SixA is a bacterial phosphohistidine phosphatase. The site considered here spans strands, helices and connecting loops, and mixes aliphatic side chains with acidic and basic ones. The binder is an antibody Fv, and residues are numbered sequentially along each chain rather than by an antibody convention.

Target sequence: MKTLFLVRHAKSSKDDPSLPDRERPLNDRGRQDAPEMGKRLAERKLKPDLLLSSPALRALTTAQLIADELGYARKDIALDDQLYATSAEELLAVVRALDKKLDCVMLFGHNPEFTDFAHRLSDEITDMPTCAVARFSFDTKAWEDVGEITPSKVTLESPKE

Starting Fv: VH: EVQLVESGAEVKKPGASVKVSCKASGYNITKHATHWVRQAPGQRLEWMGWISPVTRLKKYSQKFQDRVTITRDTSASTAYMELSSLRSEDTAIYYCARDYNDYGSDDESADLIRFAYWGQGTLVTVSS VL: QSALTQPASVSGSPGQSITISCTGTSSDVGGMDLVSWFQQHPGKAPKLMLYDVSKRPSGVSSRFSGSKSGNTASLTISGLQAEDEADYYCSSRGKNLQWVFGGGTKLTVL

Here is the predicted structure of the unmutated complex.
Amino acid sequence: MKTLFLVRHAKSSKDDPSLPDRERPLNDRGRQDAPEMGKRLAERKLKPDLLLSSPALRALTTAQLIADELGYARKDIALDDQLYATSAEELLAVVRALDKKLDCVMLFGHNPEFTDFAHRLSDEITDMPTCAVARFSFDTKAWEDVGEITPSKVTLESPKE
Amino acid sequence: EVQLVESGAEVKKPGASVKVSCKASGYNITKHATHWVRQAPGQRLEWMGWISPVTRLKKYSQKFQDRVTITRDTSASTAYMELSSLRSEDTAIYYCARDYNDYGSDDESADLIRFAYWGQGTLVTVSS
Amino acid sequence: QSALTQPASVSGSPGQSITISCTGTSSDVGGMDLVSWFQQHPGKAPKLMLYDVSKRPSGVSSRFSGSKSGNTASLTISGLQAEDEADYYCSSRGKNLQWVFGGGTKLTVL
């Protein structure tokens, strides 16, 4: 069983237009939503093997706030440039390259590519709002099968639901 | 202490291959990306490729993609770059370089710093 | 493919400020805020001086500053000192995770 979580970063601020895109922070709502989604995951006893984040501040902060609720050390969050300014095809390549010893992995990133990737994995998903968490279960022992096999379970949650 | 220590200088003939190692200490090699960059005498730095910190995925410069192979051995904390079909213009210093994930304070210092640390360089000389 | 364009050399006197340019395209320097600058003394590995256009890693003097306008990034060194004499390289990320370096600039302190 391989379990993949796709998390679109929580709501960000555009209040300071002088900031580079990578440095745009979460706004107040985003800072409230990310811990709430983390608490929901913690209530289900989720223990991910790896949190992998875009290096953009809004994605990394979302990952950090969720990690806090899961008891996952912030310093153990991995950063990957392939999750920033990317595509569904590149995201699929990242997932298919994951170490076979990892069974539960959470990716943190951006639209439109996270919605596009989620839709490619299951056509049930047509939009991922901010801080949405899409869960995909695959009946396999190999990450290389992702994109070739249909997930056995798909769920989508967001702060308003 | 973070260190990247590369293998010793090599002398090769045209058509041969070379494999340079980069041993990492003071950190977990699966947490930080490793790049390979070369510099011919008196020439600019050239990016050769990169290996993902947490996956087996690699990206290569278009110039080198037909001849370069980048790998790592997590148990030995070592990255490798192999360049095949060597030519005299491949005479260069070959560097490994490492990114750094800056997880300082919760909000202001969470950065990915690319090419943050460098090995000492490995001179590869290709001559007949 | 092509190196980012830098001037071959620049010079200045101690105490002056100098600027080194790095020109790319809209798909690298212009399109992303991922420009880095490196200092290289003879016989030494490069040292990171700036990243993400204008950020300094720990231990780098505030005399080094960076900016970007359009497809051109700039490194400015104020209060020029003898030890600043070195080669300087820029880098940027393009599409498909392709990193590129500039051709390098030799800084001479007169």

All structures are computed, and each effect on binding is a judgment drawn from how a model rates the predicted interface, not a measurement.

In the starting complex, heavy CDR-H2 lies against target Leu52, Val94 and Ala97, while CDR-H3 reaches target Leu60, Leu79 and Asp81. The light chain meets target Pro20, Arg22 and Glu23, as well as Asp81 and Gln82. Each design is made from, and compared with, the baseline, meaning the best sequence up to that point.

## Design 1: light D33F

The light D33F mutation in CDR-L1 is predicted to destabilize the complex severely and is set aside. Light Asp33 rests against target Pro20, whereas the phenylalanine variant cannot be placed with confidence. A bulky ring may fit poorly beside this loop, but there are no reliable new contacts to confirm it.

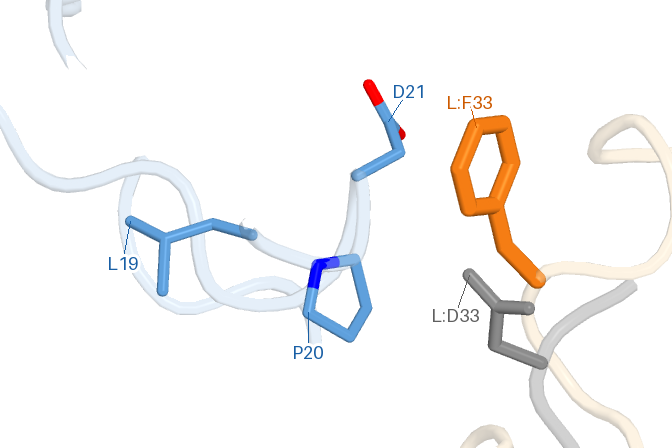
Light D33F beside target Leu19, Pro20 and Asp21, with the old side chain in gray, the new one in orange and target residues in blue. Here and below, any dashes link polar atoms that lie close in one sampled model; the discussion ignores those that don't recur across predictions.

## Design 2: heavy V54D

With heavy V54D in CDR-H2, the Fv is far less likely to bind, by the model, and the baseline stands. Heavy Val54 makes a nonpolar contact with target Leu52, on a strand. The variant has no dependable binding geometry, plausibly because burying a carboxylate against leucine removes its water without supplying a polar partner.

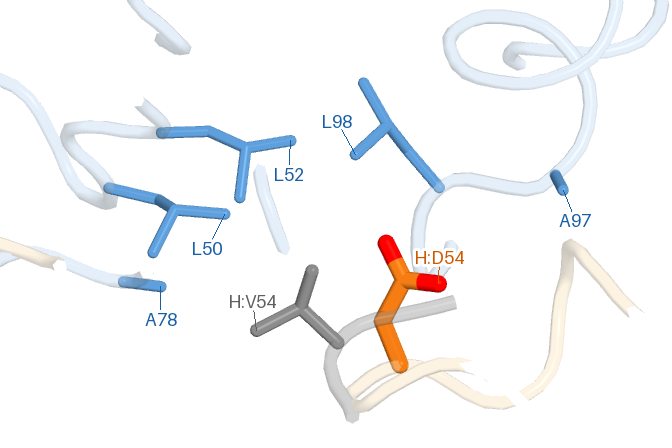
Heavy V54D laid onto the earlier pose, near target Leu50, Leu52, Ala78, Ala97 and Leu98.

## Design 3: heavy P53I

Heavy P53I, also in CDR-H2, is expected to enhance affinity greatly and enters the baseline. The proline only grazes target Leu79, and isoleucine has no consistent partner, but the Fv shifts on the target. Heavy Ser52 gains a hydrogen bond to target Asp80, heavy Tyr100 bonds to the backbone of target Asp81, and heavy Asp102 pairs backbones with target Leu79. Meanwhile, heavy Thr55 leaves target Ala97 and Leu98, and heavy Arg56 loses its salt bridge to target Glu144. The benefit appears indirect, perhaps arising from release of proline's backbone constraint.

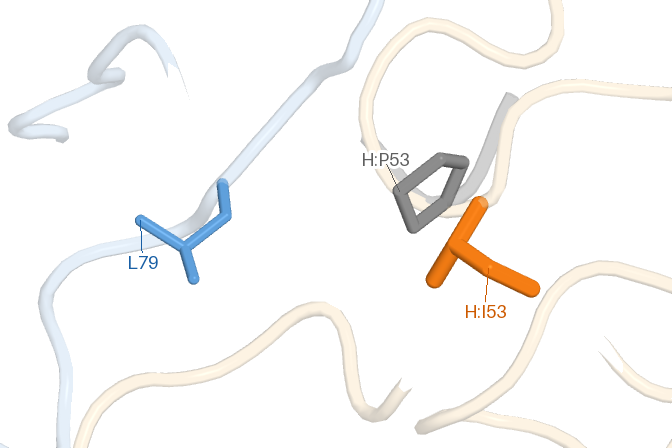
Heavy P53I with target Leu79.

## Design 4: heavy I53A

The predicted effect of heavy I53A is positive, and alanine is carried forward. Neither residue touches the target consistently. Elsewhere, heavy Tyr100 gains packing against target Leu79 and a further hydrogen bond to Asp81, although heavy Asp99 approaches that same negative charge and light Arg93 stops packing against it. A small side chain may let the neighboring loops settle more favorably.

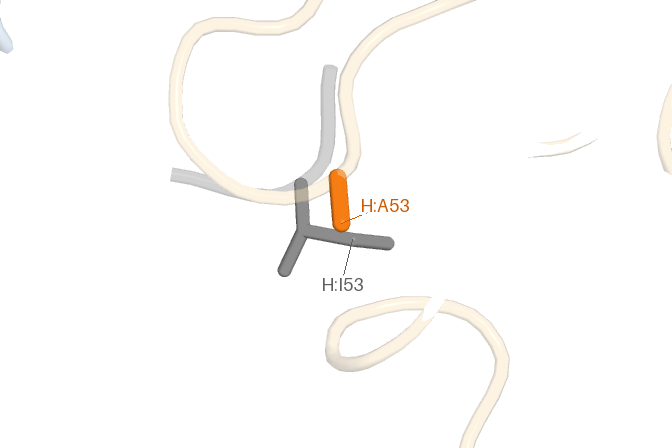
Heavy I53A, with no target residue close enough to be drawn.

## Design 5: heavy A110Y

Heavy A110Y in CDR-H3 is predicted to stabilize the complex and joins the baseline. Alanine offers a backbone hydrogen bond to target Arg22. Tyrosine instead lies against target Leu60, Ile77 and Leu79 and bonds to the backbone of Arg74 and Ile77. A ring tipped with a hydroxyl seems well suited to this nonpolar patch bordered by main-chain groups.

The loop also gains contacts with a target helix: heavy Gly104 pairs backbones with target Lys75, heavy Asp106 forms a salt bridge to that lysine, and heavy Glu108 rests on target Arg74. These gains apparently outweigh losses that include the packing of heavy Leu112 against target Pro55 and Leu79.

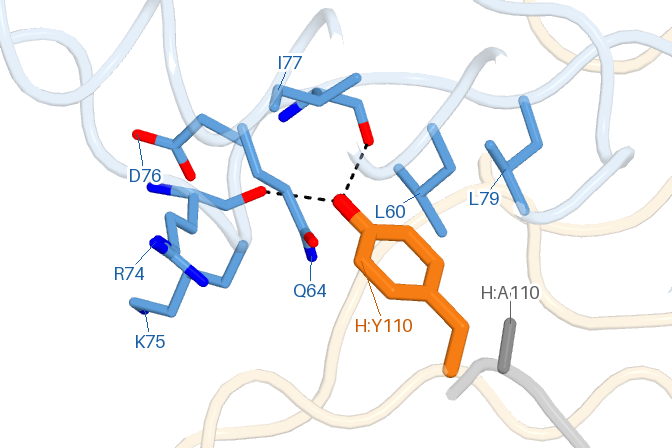
Heavy A110Y among target residues including Leu60, Arg74, Lys75, Ile77 and Leu79.

## Design 6: light D33G

Light D33G is far inferior by the score, so aspartate stays. In this baseline, light Asp33 touches target Pro20 and hydrogen bonds to the backbone of Asp21. Glycine sustains neither interaction, and the pose changes, separating heavy Asp102 from the target Leu79 backbone and heavy Tyr103 from target Asp76 and Ala78. Together with the phenylalanine result, this suggests that a short polar side chain here helps position the whole Fv.

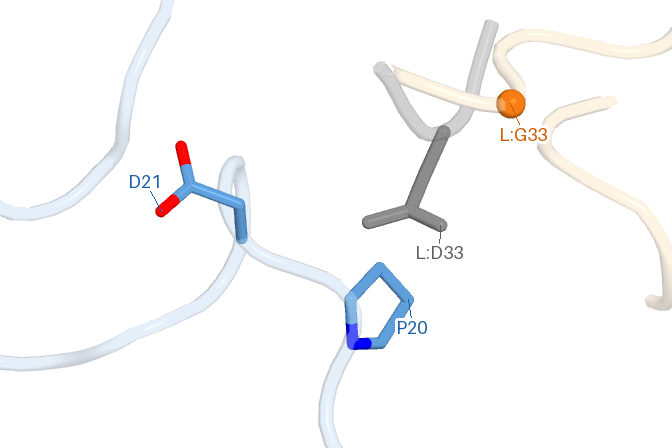
Light D33G beside target Pro20 and Asp21.

## Design 7: light L34Q

A large reduction in affinity is expected from light L34Q in CDR-L1, and it is not retained. Leucine makes only glancing contact with target Arg22 and Tyr84, and glutamine only with Arg22. The Fv nevertheless moves: heavy Tyr100 and Asp102 lose interactions with target Leu79, while heavy Tyr103 leaves target Asp76 for Leu60, Ile77 and Leu79. The direct contacts do not explain so large an effect, though leucine may support the binder's own loop arrangement.

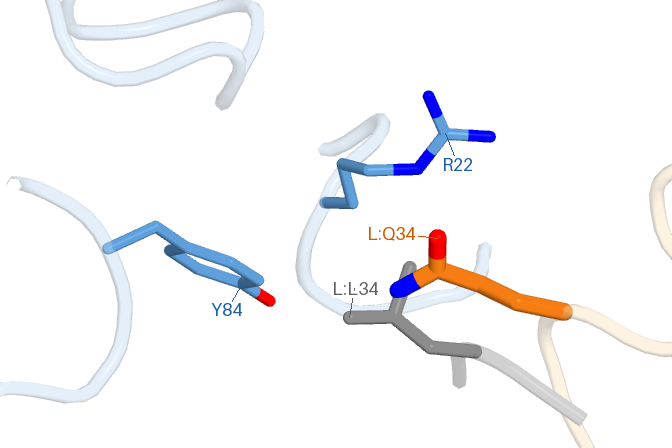
Light L34Q near target Arg22 and Tyr84.

## Design 8: heavy L57R

For heavy L57R in CDR-H2, the predicted effect is about neutral, and the baseline keeps leucine. Heavy Leu57 covers target Gln82 and the helical residues Ala93, Val94 and Ala97. Arginine still touches Gln82 and Ala93, and adds a hydrogen bond to Gln82 and a salt bridge to target Glu90. The polar gains seem to balance the lost nonpolar packing.

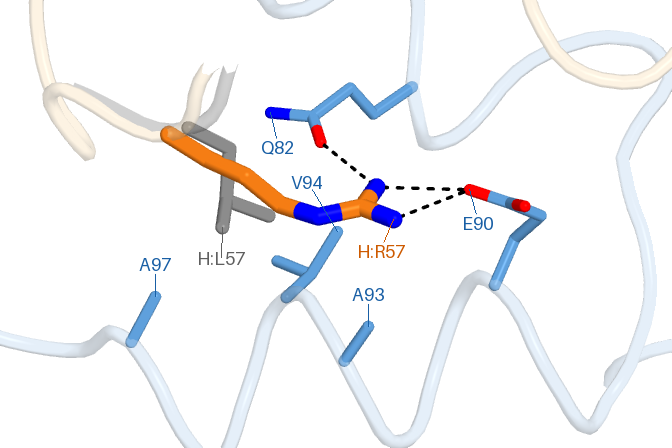
Heavy L57R with target Gln82, Glu90, Ala93, Val94 and Ala97.

## Design 9: light L97N

By the model, light L97N in CDR-L3 makes binding much less likely, and the mutation is dropped. Leucine sits against target Asp81 and Gln82, which asparagine scarcely reaches. The CDR-H3 contacts with target Arg74 and Lys75 gained in design 5 through heavy Gly104, Asp106 and Glu108 also disappear. Even beside polar target residues, filling the space may matter more than offering a polar group.

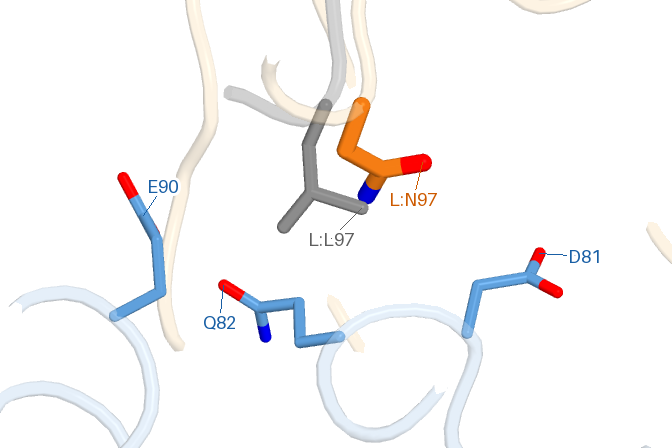
Light L97N near target Asp81, Gln82 and Glu90.

## Design 10: heavy Y100F

Heavy Y100F in CDR-H3 has a strongly negative predicted effect, leaving the baseline unchanged. Tyrosine lies against target Leu79 and Asp81 and hydrogen bonds to both the backbone and side chain of Asp81. Phenylalanine touches target Pro55 and Asp81 without those bonds, and the loop loses contacts with target Arg74 and Lys75. Since the residues differ only by a hydroxyl, that group probably helps anchor CDR-H3.

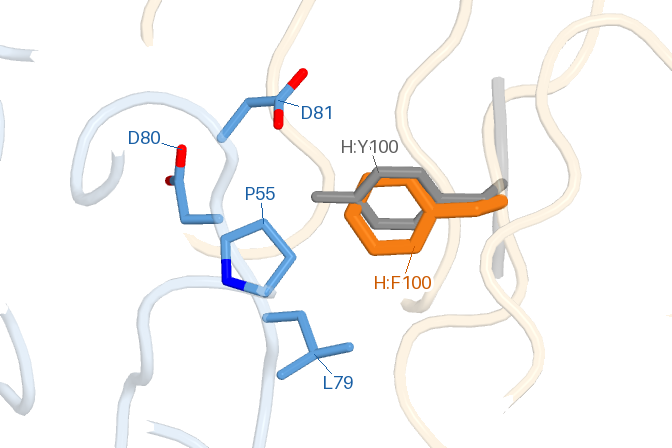
Heavy Y100F with target Pro55, Leu79, Asp80 and Asp81.

## Design 11: heavy Y103K

Heavy Y103K in CDR-H3 is expected to reduce affinity sharply and is discarded. Tyrosine packs against target Asp76 and Ala78, while lysine finds no lasting partner despite its opposite charge to Asp76. Heavy Asp102 loses its backbone bond to target Leu79, and heavy Asp106 its salt bridge to target Lys75. The ring may brace the loop in a way that a flexible chain cannot.

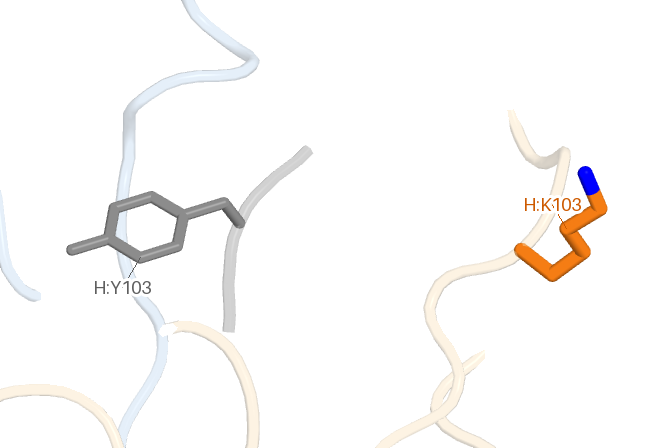
Heavy Y103K, with the old binder laid onto the new pose and no target residue close enough to be drawn.

## Design 12: heavy Y110I

The heavy Y110I design is inferior by the score, so tyrosine remains. Isoleucine keeps contact with target Leu60 but exchanges Ile77 and Leu79 for Pro55 and Leu57, and the bonds from this position to the Arg74 and Ile77 backbone vanish. The loop rearranges, with heavy Gly104 moving from target Lys75 to Ile77 and heavy Glu108 from target Arg74 to Arg31. Nonpolar packing alone apparently does not replace tyrosine's reach and hydrogen bonding.

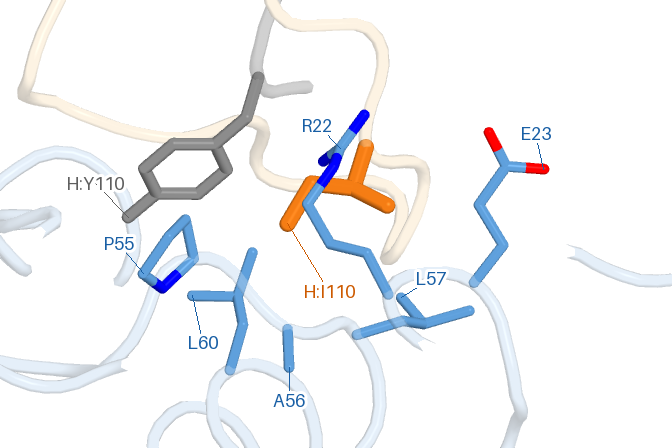
Heavy Y110I, with the old binder laid onto the new pose, near target Arg22, Pro55, Leu57 and Leu60.

## Design 13: light D52S

Light D52S in CDR-L2 is predicted to destabilize the complex greatly and is not adopted. Aspartate forms a salt bridge with target Arg22, though it also sits near the like charge of Glu23. Serine removes that repulsion but holds the arginine only by a hydrogen bond. The Fv repositions, and heavy Asp102 and Tyr103 lose contacts along target Asp76 to Leu79. The charge pair seems worth more than the neighboring repulsion costs.

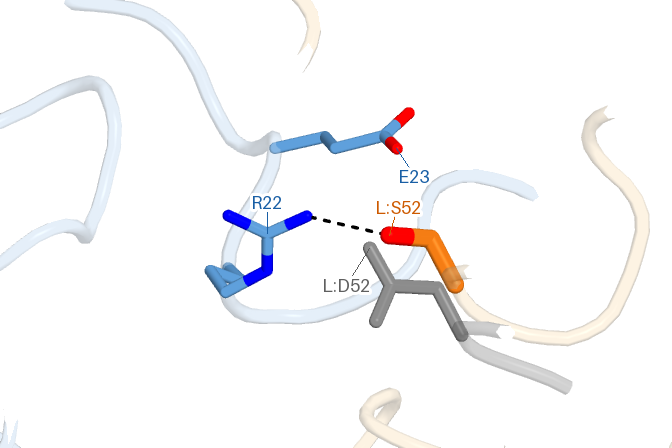
Light D52S beside target Arg22 and Glu23.

## Design 14: heavy Y110T

Heavy Y110T leaves the Fv less likely to bind, by the model, and the baseline holds. Threonine touches target Leu57 and, like the original alanine, bonds through its backbone to target Arg22. Tyrosine's packing against target Leu60, Ile77 and Leu79 is lost, along with loop contacts at Arg74 and Lys75. A hydroxyl on so short a side chain presumably cannot reach the same backbone groups.

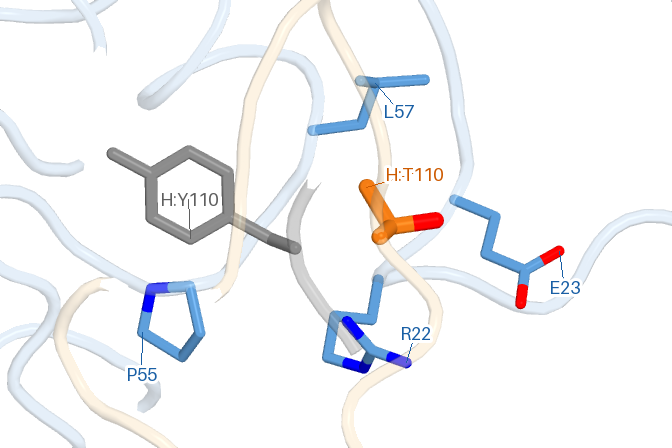
Heavy Y110T, with the old binder laid onto the new pose, near target Arg22, Glu23, Pro55 and Leu57.

## The resulting interface

The best Fv overall is design 5, which carries heavy P53A/A110Y relative to the start. By the model, it is far more likely to bind than the starting Fv, and its interface is predicted with confidence.

Final Fv: VH: EVQLVESGAEVKKPGASVKVSCKASGYNITKHATHWVRQAPGQRLEWMGWISAVTRLKKYSQKFQDRVTITRDTSASTAYMELSSLRSEDTAIYYCARDYNDYGSDDESYDLIRFAYWGQGTLVTVSS VL: QSALTQPASVSGSPGQSITISCTGTSSDVGGMDLVSWFQQHPGKAPKLMLYDVSKRPSGVSSRFSGSKSGNTASLTISGLQAEDEADYYCSSRGKNLQWVFGGGTKLTVL

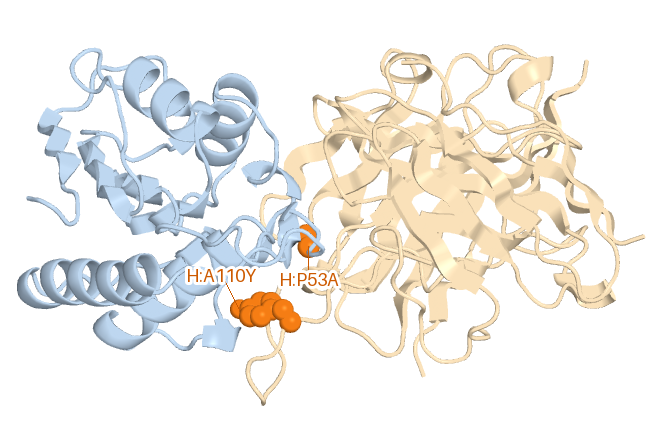
The whole final complex, with the target in pale blue, the binder in pale orange and the heavy P53A/A110Y side chains as orange spheres.

The predictions favor a CDR-H3 that follows target Arg74 to Asp81, held by backbone pairing and tyrosines. Heavy position 100 needs its hydroxyl for target Asp81, position 103 prefers tyrosine to lysine against Asp76 and Ala78, and position 110 does best with a ring that both covers Leu60, Ile77 and Leu79 and bonds to the adjacent backbone. In CDR-H2, they favor alanine over isoleucine or proline at heavy position 53 and nonpolar valine at 54, while 57 accepts leucine or arginine.

On the light chain, the predictions favor Asp33 beside target Pro20 and Asp21, Asp52 opposite target Arg22, and leucines at positions 34 and 97. They argue against neutralizing those aspartates, making those leucines polar, placing an acid against target Leu52, or trimming the CDR-H3 tyrosines. Many of these changes also disturb distant parts of the modelled interface, so each mutation is best judged across the whole site.